The target is acylphosphatase from Helicobacter, and the binder is a nanobody of 118 residues.

Target sequence: MIKTLKIKVTGKVQGVGYRKFSKAKADALKITGWSKNLSDGSVEIYAQGDGVHLENFLSLLKTGPIKAQVEDVKFETIADQNFSHFEILE

Starting nanobody: QVQLQESGGGLVQAGGSLRLSCTTSGFTRPISYMSWFRQAPGEEREFVGRIGAFLGTTRYADSVKGRFTISRDNAKNTFYLQMNSLKTEDTAVYYCAAYDIVSRRYYWGQGTQVTVSS

Modelled complex:
Amino acid sequence: MIKTLKIKVTGKVQGVGYRKFSKAKADALKITGWSKNLSDGSVEIYAQGDGVHLENFLSLLKTGPIKAQVEDVKFETIADQNFSHFEILE
Amino acid sequence: QVQLQESGGGLVQAGGSLRLSCTTSGFTRPISYMSWFRQAPGEEREFVGRIGAFLGTTRYADSVKGRFTISRDNAKNTFYLQMNSLKTEDTAVYYCAAYDIVSRRYYWGQGTQVTVSS
């Protein structure tokens, strides 16, 4: 079953390779969407994929790359959107 | 350390119901999903079903679909397996397991016996 999530990651998560990490894991799990640094220091992620793959993705996002310190990962299910791939946004 | 403990097993007549519980503790890392497996004497451990830790996404083996339901109570760190319309072929030791995507390993409980008599 395909789902779309809006995700907000807080902590020491910018400048640590977080968006590259998120893209690598999303591609491996066939997840589409994007990741973007927000001005408040968080990372915003839209992720669309199979529910089982999204469970794994969320677990990986809570771990983060080695240089990150993830404090929280909040998410909500939103309406499906049209994504062709997972990309890093500015 | 990570611990999983099953409970609720026992003897039940065919057509009956049981609810198994799995209480977890000691996890320091996020877990992707919780699973139930079973093993009858002389057979390999077989997948029964799983529930996702974040979204509650479920999957069941074909042999139990429509009869078994997995649920969770995050406040109690507990997962449940509701088994309805039990058959003698459901007789097995039932194990709960946690999958850790980071290590790519399962952590296992010790099991609880379910015996379905005709």
């Amino acid at each position: 079953m395909i789902k779309t999530l809006k995700i907000k990651v807080t902590g020491k998560v910018q400048g640590v390779g977080y968006r590259k990490f998120s893209k690598a894991k999303a591609d491996a799990l066939k997840i589409t969407g994007w990741s973007k640094n927000l001005s408040d220091g968080s990372v915003e992620i839209y992720a669309q994929g199979d529910g089982v793959h999204l469970e794994n993705f969320l677990s990986l996002l809570k771990t983060g790359p080695i240089k990150a310190q993830v404090e929280d990962v909040k998410f909500e299910t939103i309406a499906d959107q049209n994504f062709s791939h997972f990309e890093i946004l500015e | 350390q990570v611990q999983l403990q099953e409970s609720g097993g026992g003897l039940v007549q065919a057509g009956g119901s049981l609810r198994l519980s799995c209480t977890t503790s000691g996890f320091t890392r996020p877990i992707s999903y919780m699973s139930w497996f079973r093993q009858a004497p002389g057979e390999e451990r077989e997948f029964v079903g799983r529930i996702g830790a974040f979204l509650g996404t479920t999957r069941y083996a074909d042999s139990v679909k429509g009869r078994f339901t997995i649920s969770r109570d995050n406040a109690k760190n507990t997962f449940y397996l509701q088994m309805n319309s039990l058959k003698t072929e459901d007789t097995a030791v039932y194990y709960c397991a946690a999958y850790d995507i980071v290590s790519r390993r399962y952590y296992w409980g010790q099991g609880t016996q379910v015996t379905v008599s005709s």

The site is a largely helical stretch of the target from Gly51 to Thr63, together with the strand residues Lys3, Leu5 and Phe75. Numbering runs sequentially along each chain and follows no antibody scheme. All structures and binding changes here are computed predictions, not experimental observations. Each mutant is compared with its parent, the best design up to that point.

## Mutant 1: Y33R

With Y33R, is predicted binding tightened or loosened?

Result: Loosened, by the look of it. In CDR1, the binder's Tyr33 only grazes target Asn56. Arginine grazes both Val52 and Asn56, so it probably brings a charge to the interface with little packing in return.

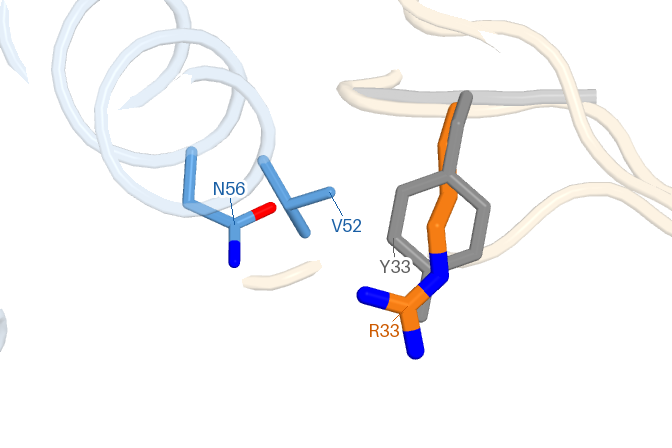
Y33R beside target Val52 and Asn56, with the old side chain gray, the new one orange and target residues blue. Here and below, any dashes link polar atoms that lie close in one sampled model; the description keeps to bonds found in a majority of the models.

## Mutant 2: G52H

What effect does G52H have on computed affinity?

Result: It decreases sharply. Gly52 in the binder's CDR2 brushes target Glu55, and with histidine the binder has no reliable placement. There may be no room for a ring where glycine has only a hydrogen.

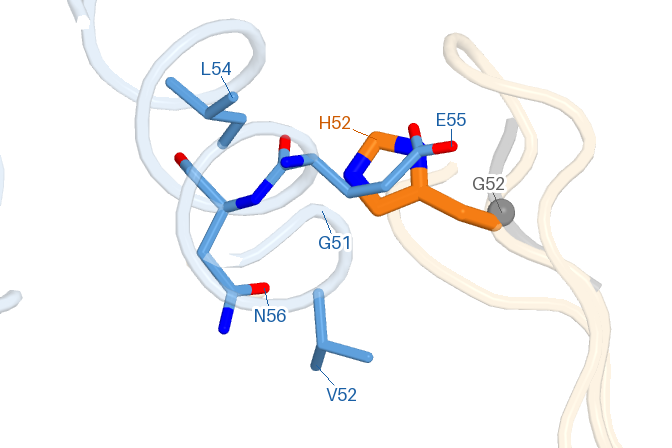
G52H laid onto the parent's pose, with target Gly51, Val52, Leu54, Glu55 and Asn56.

## Mutant 3: S32D

Is S32D neutral for predicted binding?

Result: No, it is very detrimental. Ser32 in CDR1 hydrogen-bonds to target Asn56 and rests against it. Aspartate leaves the binding geometry uncertain, perhaps because a charged carboxylate cannot stand in for a small hydroxyl.

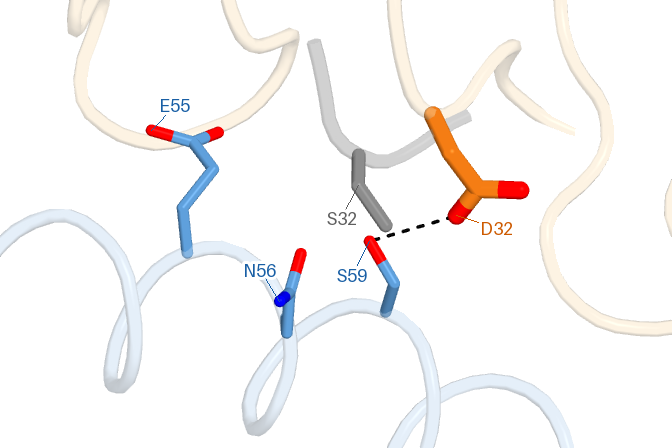
S32D with target Glu55, Asn56 and Ser59.

## Mutant 4: G56K

How does G56K look for binding?

Result: Unremarkable, with predicted binding about the same. Gly56 in CDR2 makes a backbone hydrogen bond to target Glu55, which lysine only skims. Binder Phe54 also loses its packing against target Lys62. The contacts do not explain why these losses cost so little.

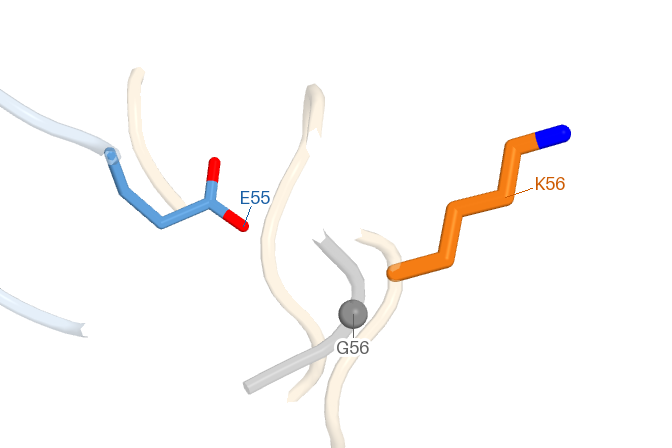
G56K with target Glu55.

## Mutant 5: V102I

Relative to the parent, would V102I be expected to raise or lower binding?

Result: Neither, most likely. At this CDR3 position, valine and isoleucine both lie against target Thr63, and the extra carbon finds no new partner.

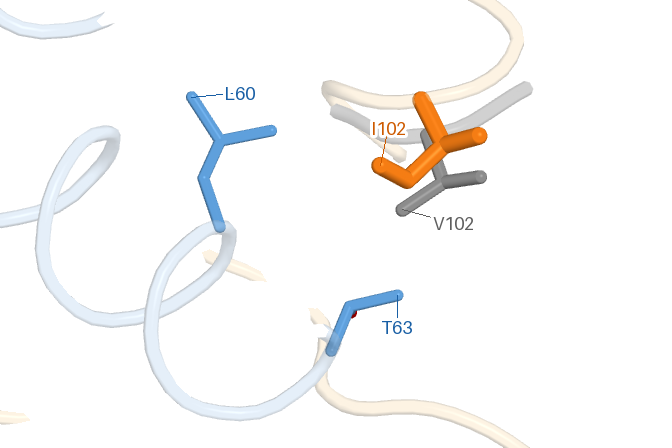
V102I with target Leu60 and Thr63.

## Mutant 6: G56D

Does G56D tighten or loosen modelled binding?

Result: Seemingly neither. Aspartate keeps the backbone hydrogen bond to target Glu55, and binder Thr57 gains a hydrogen bond and packing with that residue. Placing one acid near another may offset those gains.

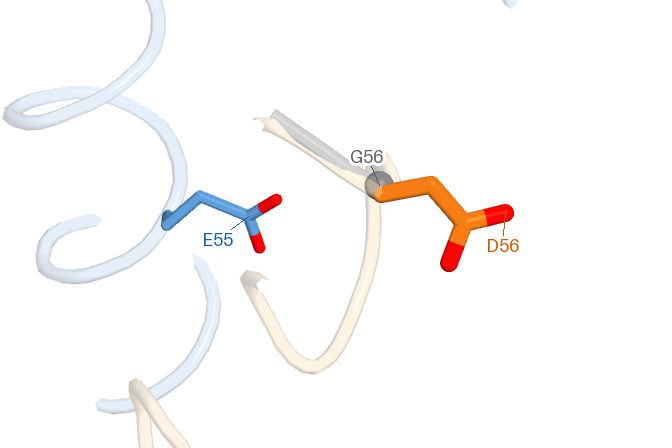
G56D with target Glu55.

## Mutant 7: R50W

How does R50W affect predicted affinity?

Result: There is no discernible effect. Arg50 in CDR2 hardly reaches target Val52, whereas tryptophan packs against it, and binder Thr57 gains a hydrogen bond to target Glu55. Added contacts alone do not guarantee a better design.

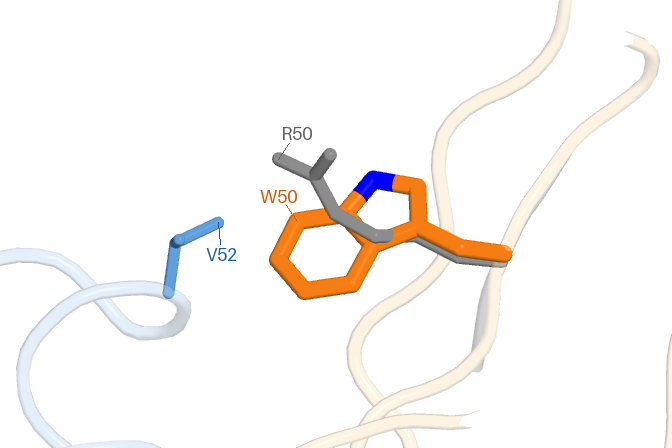
R50W with target Val52.

## Mutant 8: L55W

Is L55W a neutral edit as far as computed binding goes?

Result: No, it is highly damaging. Leu55 in CDR2 nestles among target Leu5, Leu54, Glu55, Leu58 and Phe75, and its backbone hydrogen-bonds to Glu55. Tryptophan yields no trustworthy pose, probably because it is too bulky for this mostly hydrophobic patch.

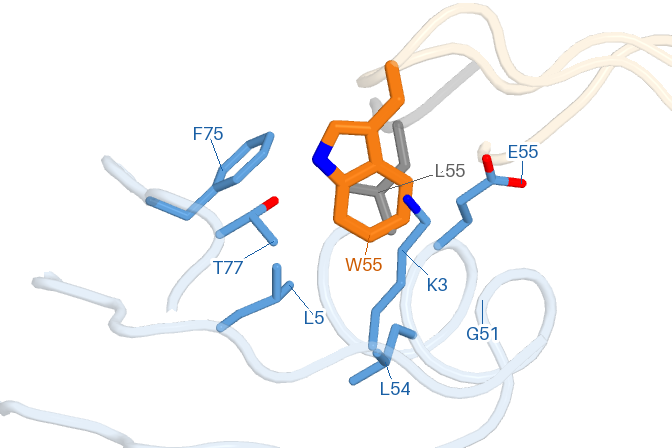
L55W with target Lys3, Leu5, Leu54, Glu55 and Phe75.

## Mutant 9: S32I

What is the outlook for binding with S32I?

Result: Poor; predicted binding deteriorates greatly. Isoleucine removes the hydroxyl facing target Asn56, and the complex is no longer modelled with confidence. Together with S32D, this suggests a need for a small, uncharged polar side chain.

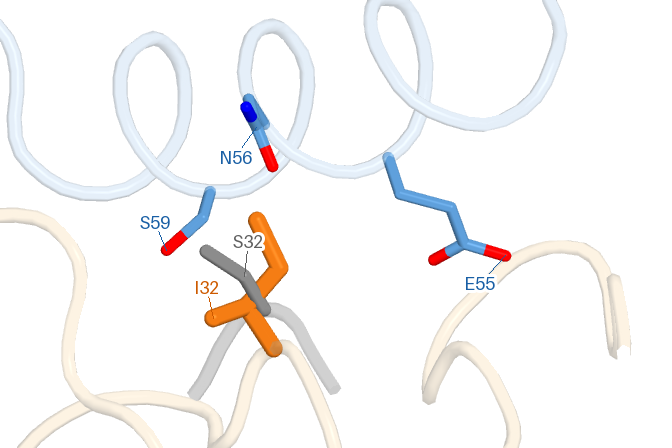
S32I with target Glu55, Asn56 and Ser59.

## Mutant 10: L55Y

Would L55Y be expected to raise or lower binding?

Result: Lower it, and by a lot. Leucine's fit between the target's helix and strands gives way to an uncertain pose. Like tryptophan, tyrosine may be too large and rigid for the space.

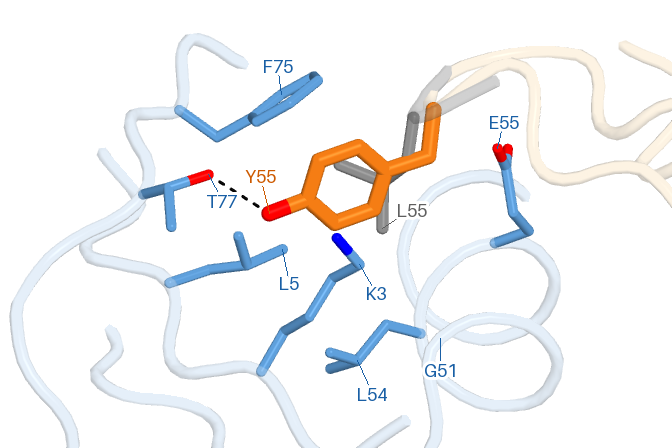
L55Y with target Lys3, Leu5, Leu54, Glu55 and Phe75.

## Mutant 11: F54L

With F54L, is predicted binding tighter or looser?

Result: Looser, it appears. Phe54 in CDR2 spreads across target Glu55, Leu58, Ser59, Lys62 and Phe75. Leucine keeps the backbone hydrogen bond to Glu55 but packs only against Leu58, and binder Pro30 loses its backbone hydrogen bond to target Ser59. The smaller side chain seems unable to cover this surface.

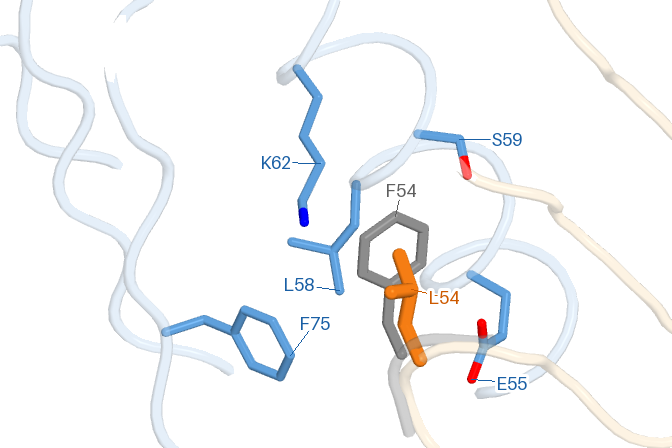
F54L with target Glu55, Leu58, Ser59, Lys62 and Phe75.

## Mutant 12: Y33F

What does Y33F do to computed affinity?

Result: It increases greatly. Where tyrosine only grazes target Asn56, phenylalanine settles against Val52 and Glu55. Binder Thr57 also gains a hydrogen bond and packing with Glu55. The edit removes only a hydroxyl, which plausibly lets the ring sit closer without burying a polar group. Y33F is carried forward, and this mutant becomes the parent.

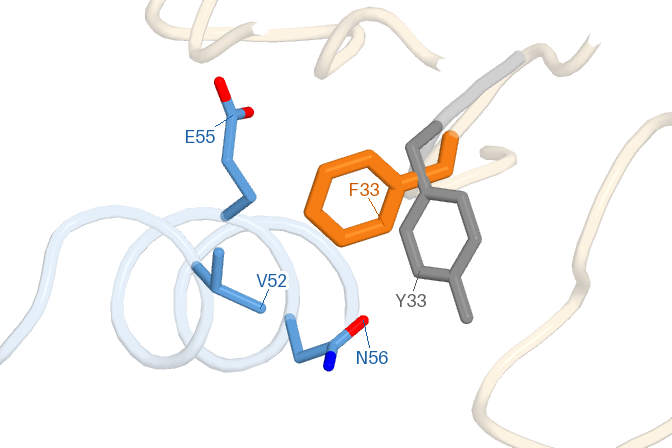
Y33F with target Val52, Glu55 and Asn56.

## Mutant 13: L55Y

Is L55Y neutral for predicted binding in the Phe33 parent?

Result: No, it is again very detrimental. Binder Leu55 here contacts target Leu5, Glu55, Leu58 and Phe75, while tyrosine gives no dependable pose. Phe33 apparently does nothing to make room for it.

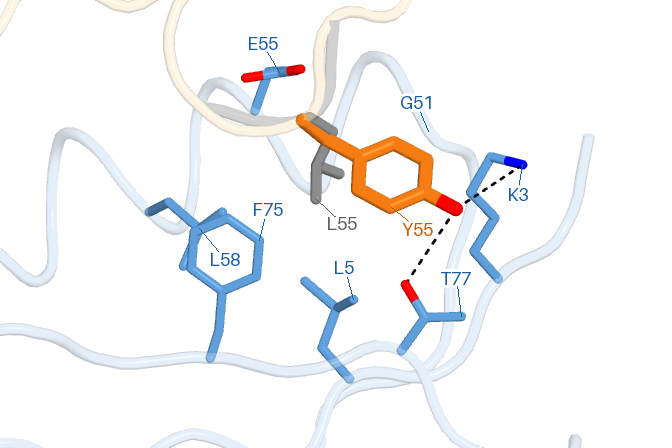
L55Y with target Leu5, Glu55, Leu58 and Phe75.

## Mutant 14: L55R

How does L55R look for binding?

Result: Poor; modelled binding falls steeply. Without leucine against target Leu5, Leu58 and Phe75, the binder cannot be placed with confidence. Arginine is long and charged, and both traits probably suit these nonpolar neighbours badly.

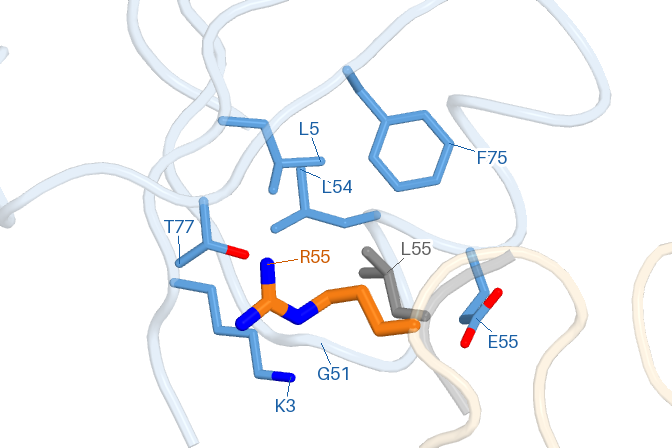
L55R laid onto the parent's pose, with target Lys3, Leu5, Leu54, Glu55 and Phe75.

## Mutant 15: F54L

Relative to the Phe33 parent, is F54L expected to raise or lower binding?

Result: Lower it, this time by a wide margin. Leucine retains the backbone hydrogen bond to target Glu55 and packing with Leu58 and Lys62, but gives up Ser59 and Phe75. Binder Thr57 also loses its recently gained contacts with Glu55.

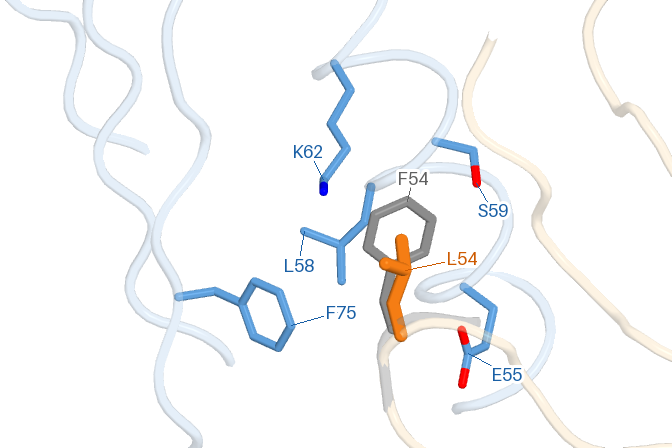
F54L with target Glu55, Leu58, Ser59, Lys62 and Phe75.

## Mutant 16: R29H

Does R29H tighten or loosen predicted binding?

Result: Seemingly neither. Arg29 in CDR1 only brushes target Thr63, and histidine makes no lasting contact, so there appears to be little to lose here.

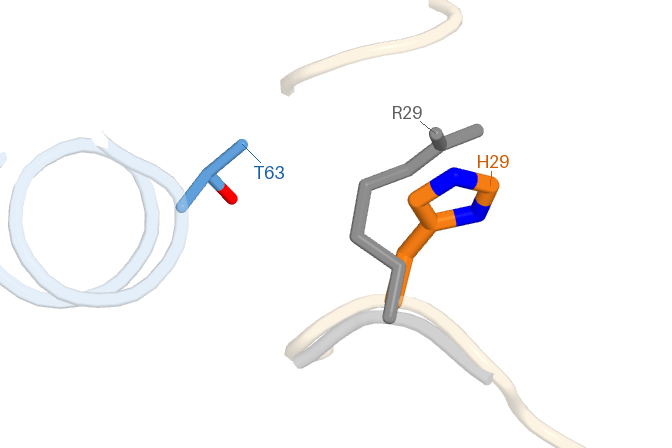
R29H with target Thr63.

## Mutant 17: F54R

What effect does F54R have on modelled affinity?

Result: It decreases sharply. The parent's ring lies over target Leu58, Ser59, Lys62 and Phe75, whereas arginine leaves the pose in doubt. Its charge is probably unwelcome on nonpolar side chains and near Lys62.

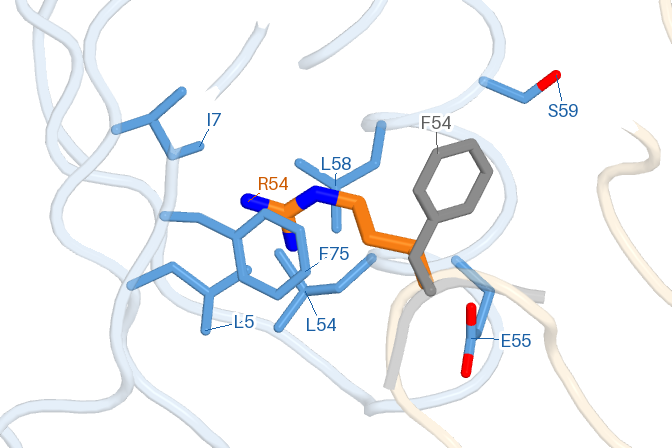
F54R laid onto the parent's pose, with target Leu5, Ile7, Leu54, Glu55, Leu58, Ser59 and Phe75.

## Mutant 18: I101V

Is I101V neutral for computed binding?

Result: Yes, essentially. Ile101 in CDR3 rests against target Asn56 and Leu60, and the shorter valine keeps both contacts. The parent retains isoleucine.

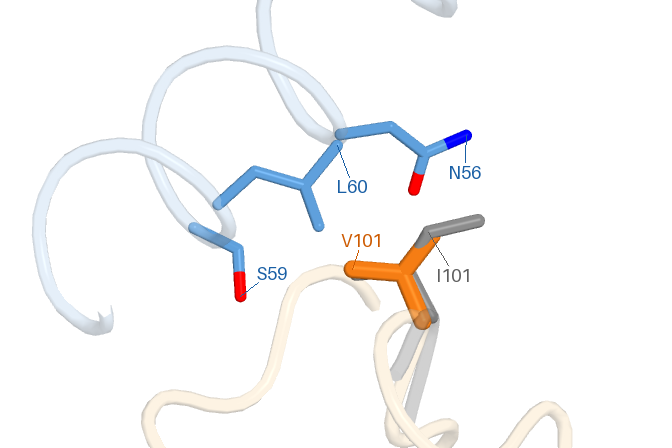
I101V with target Asn56, Ser59 and Leu60.

## Mutant 19: A53I

How does A53I look for binding?

Result: Promising: predicted binding improves. At this CDR2 position, alanine and isoleucine make the same backbone hydrogen bond to target Glu55. Elsewhere, binder Ile31 gains a backbone hydrogen bond to target Ser59 and binder Phe54 regains packing with Glu55, while binder Pro30 loses its packing with target Lys62. The larger side chain may act indirectly, by adjusting how the loops sit. A53I is carried forward.

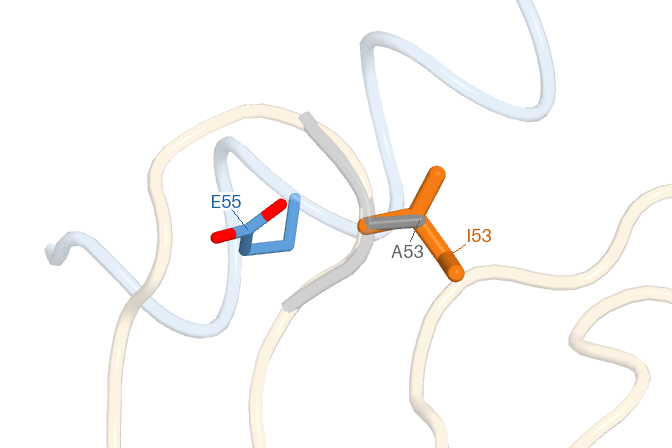
A53I with target Glu55.

## The final design and what the target wants

The best design combines Y33F and A53I. It has a confidently modelled interface and is predicted to bind far better than the starting nanobody.

Final sequence: QVQLQESGGGLVQAGGSLRLSCTTSGFTRPISFMSWFRQAPGEEREFVGRIGIFLGTTRYADSVKGRFTISRDNAKNTFYLQMNSLKTEDTAVYYCAAYDIVSRRYYWGQGTQVTVSS

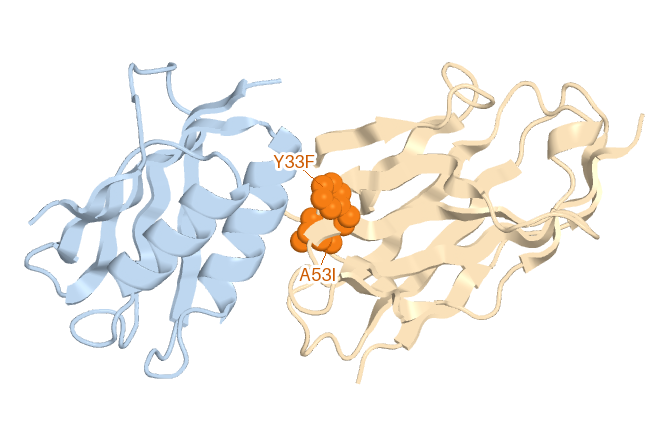
The final complex, with the target pale blue, the binder pale orange and the side chains changed by Y33F and A53I as orange spheres.

The predictions favor a binder whose CDR2 backbone, from position 53 to 57, hydrogen-bonds to target Glu55, while its side chains cover the hydrophobic patch around target Leu5, Leu58 and Phe75. Among the residues tried, that means a broad phenylalanine ring at binder position 54 and a compact leucine at 55, with isoleucine preferred to alanine at 53. In CDR1, they favor a small polar Ser32 facing target Asn56 and a nonpolar Phe33 against target Val52 and Glu55, alongside backbone hydrogen bonds from binder Pro30 and Ile31 to target Ser59. In CDR3, either isoleucine or valine serves at 101 and 102.

The edits tried at binder positions 29, 50 and 56 make little predicted difference. The predictions argue against histidine in place of Gly52, aspartate or isoleucine at 32, leucine at 54, large aromatic rings at 55, and arginine at 33, 54 or 55.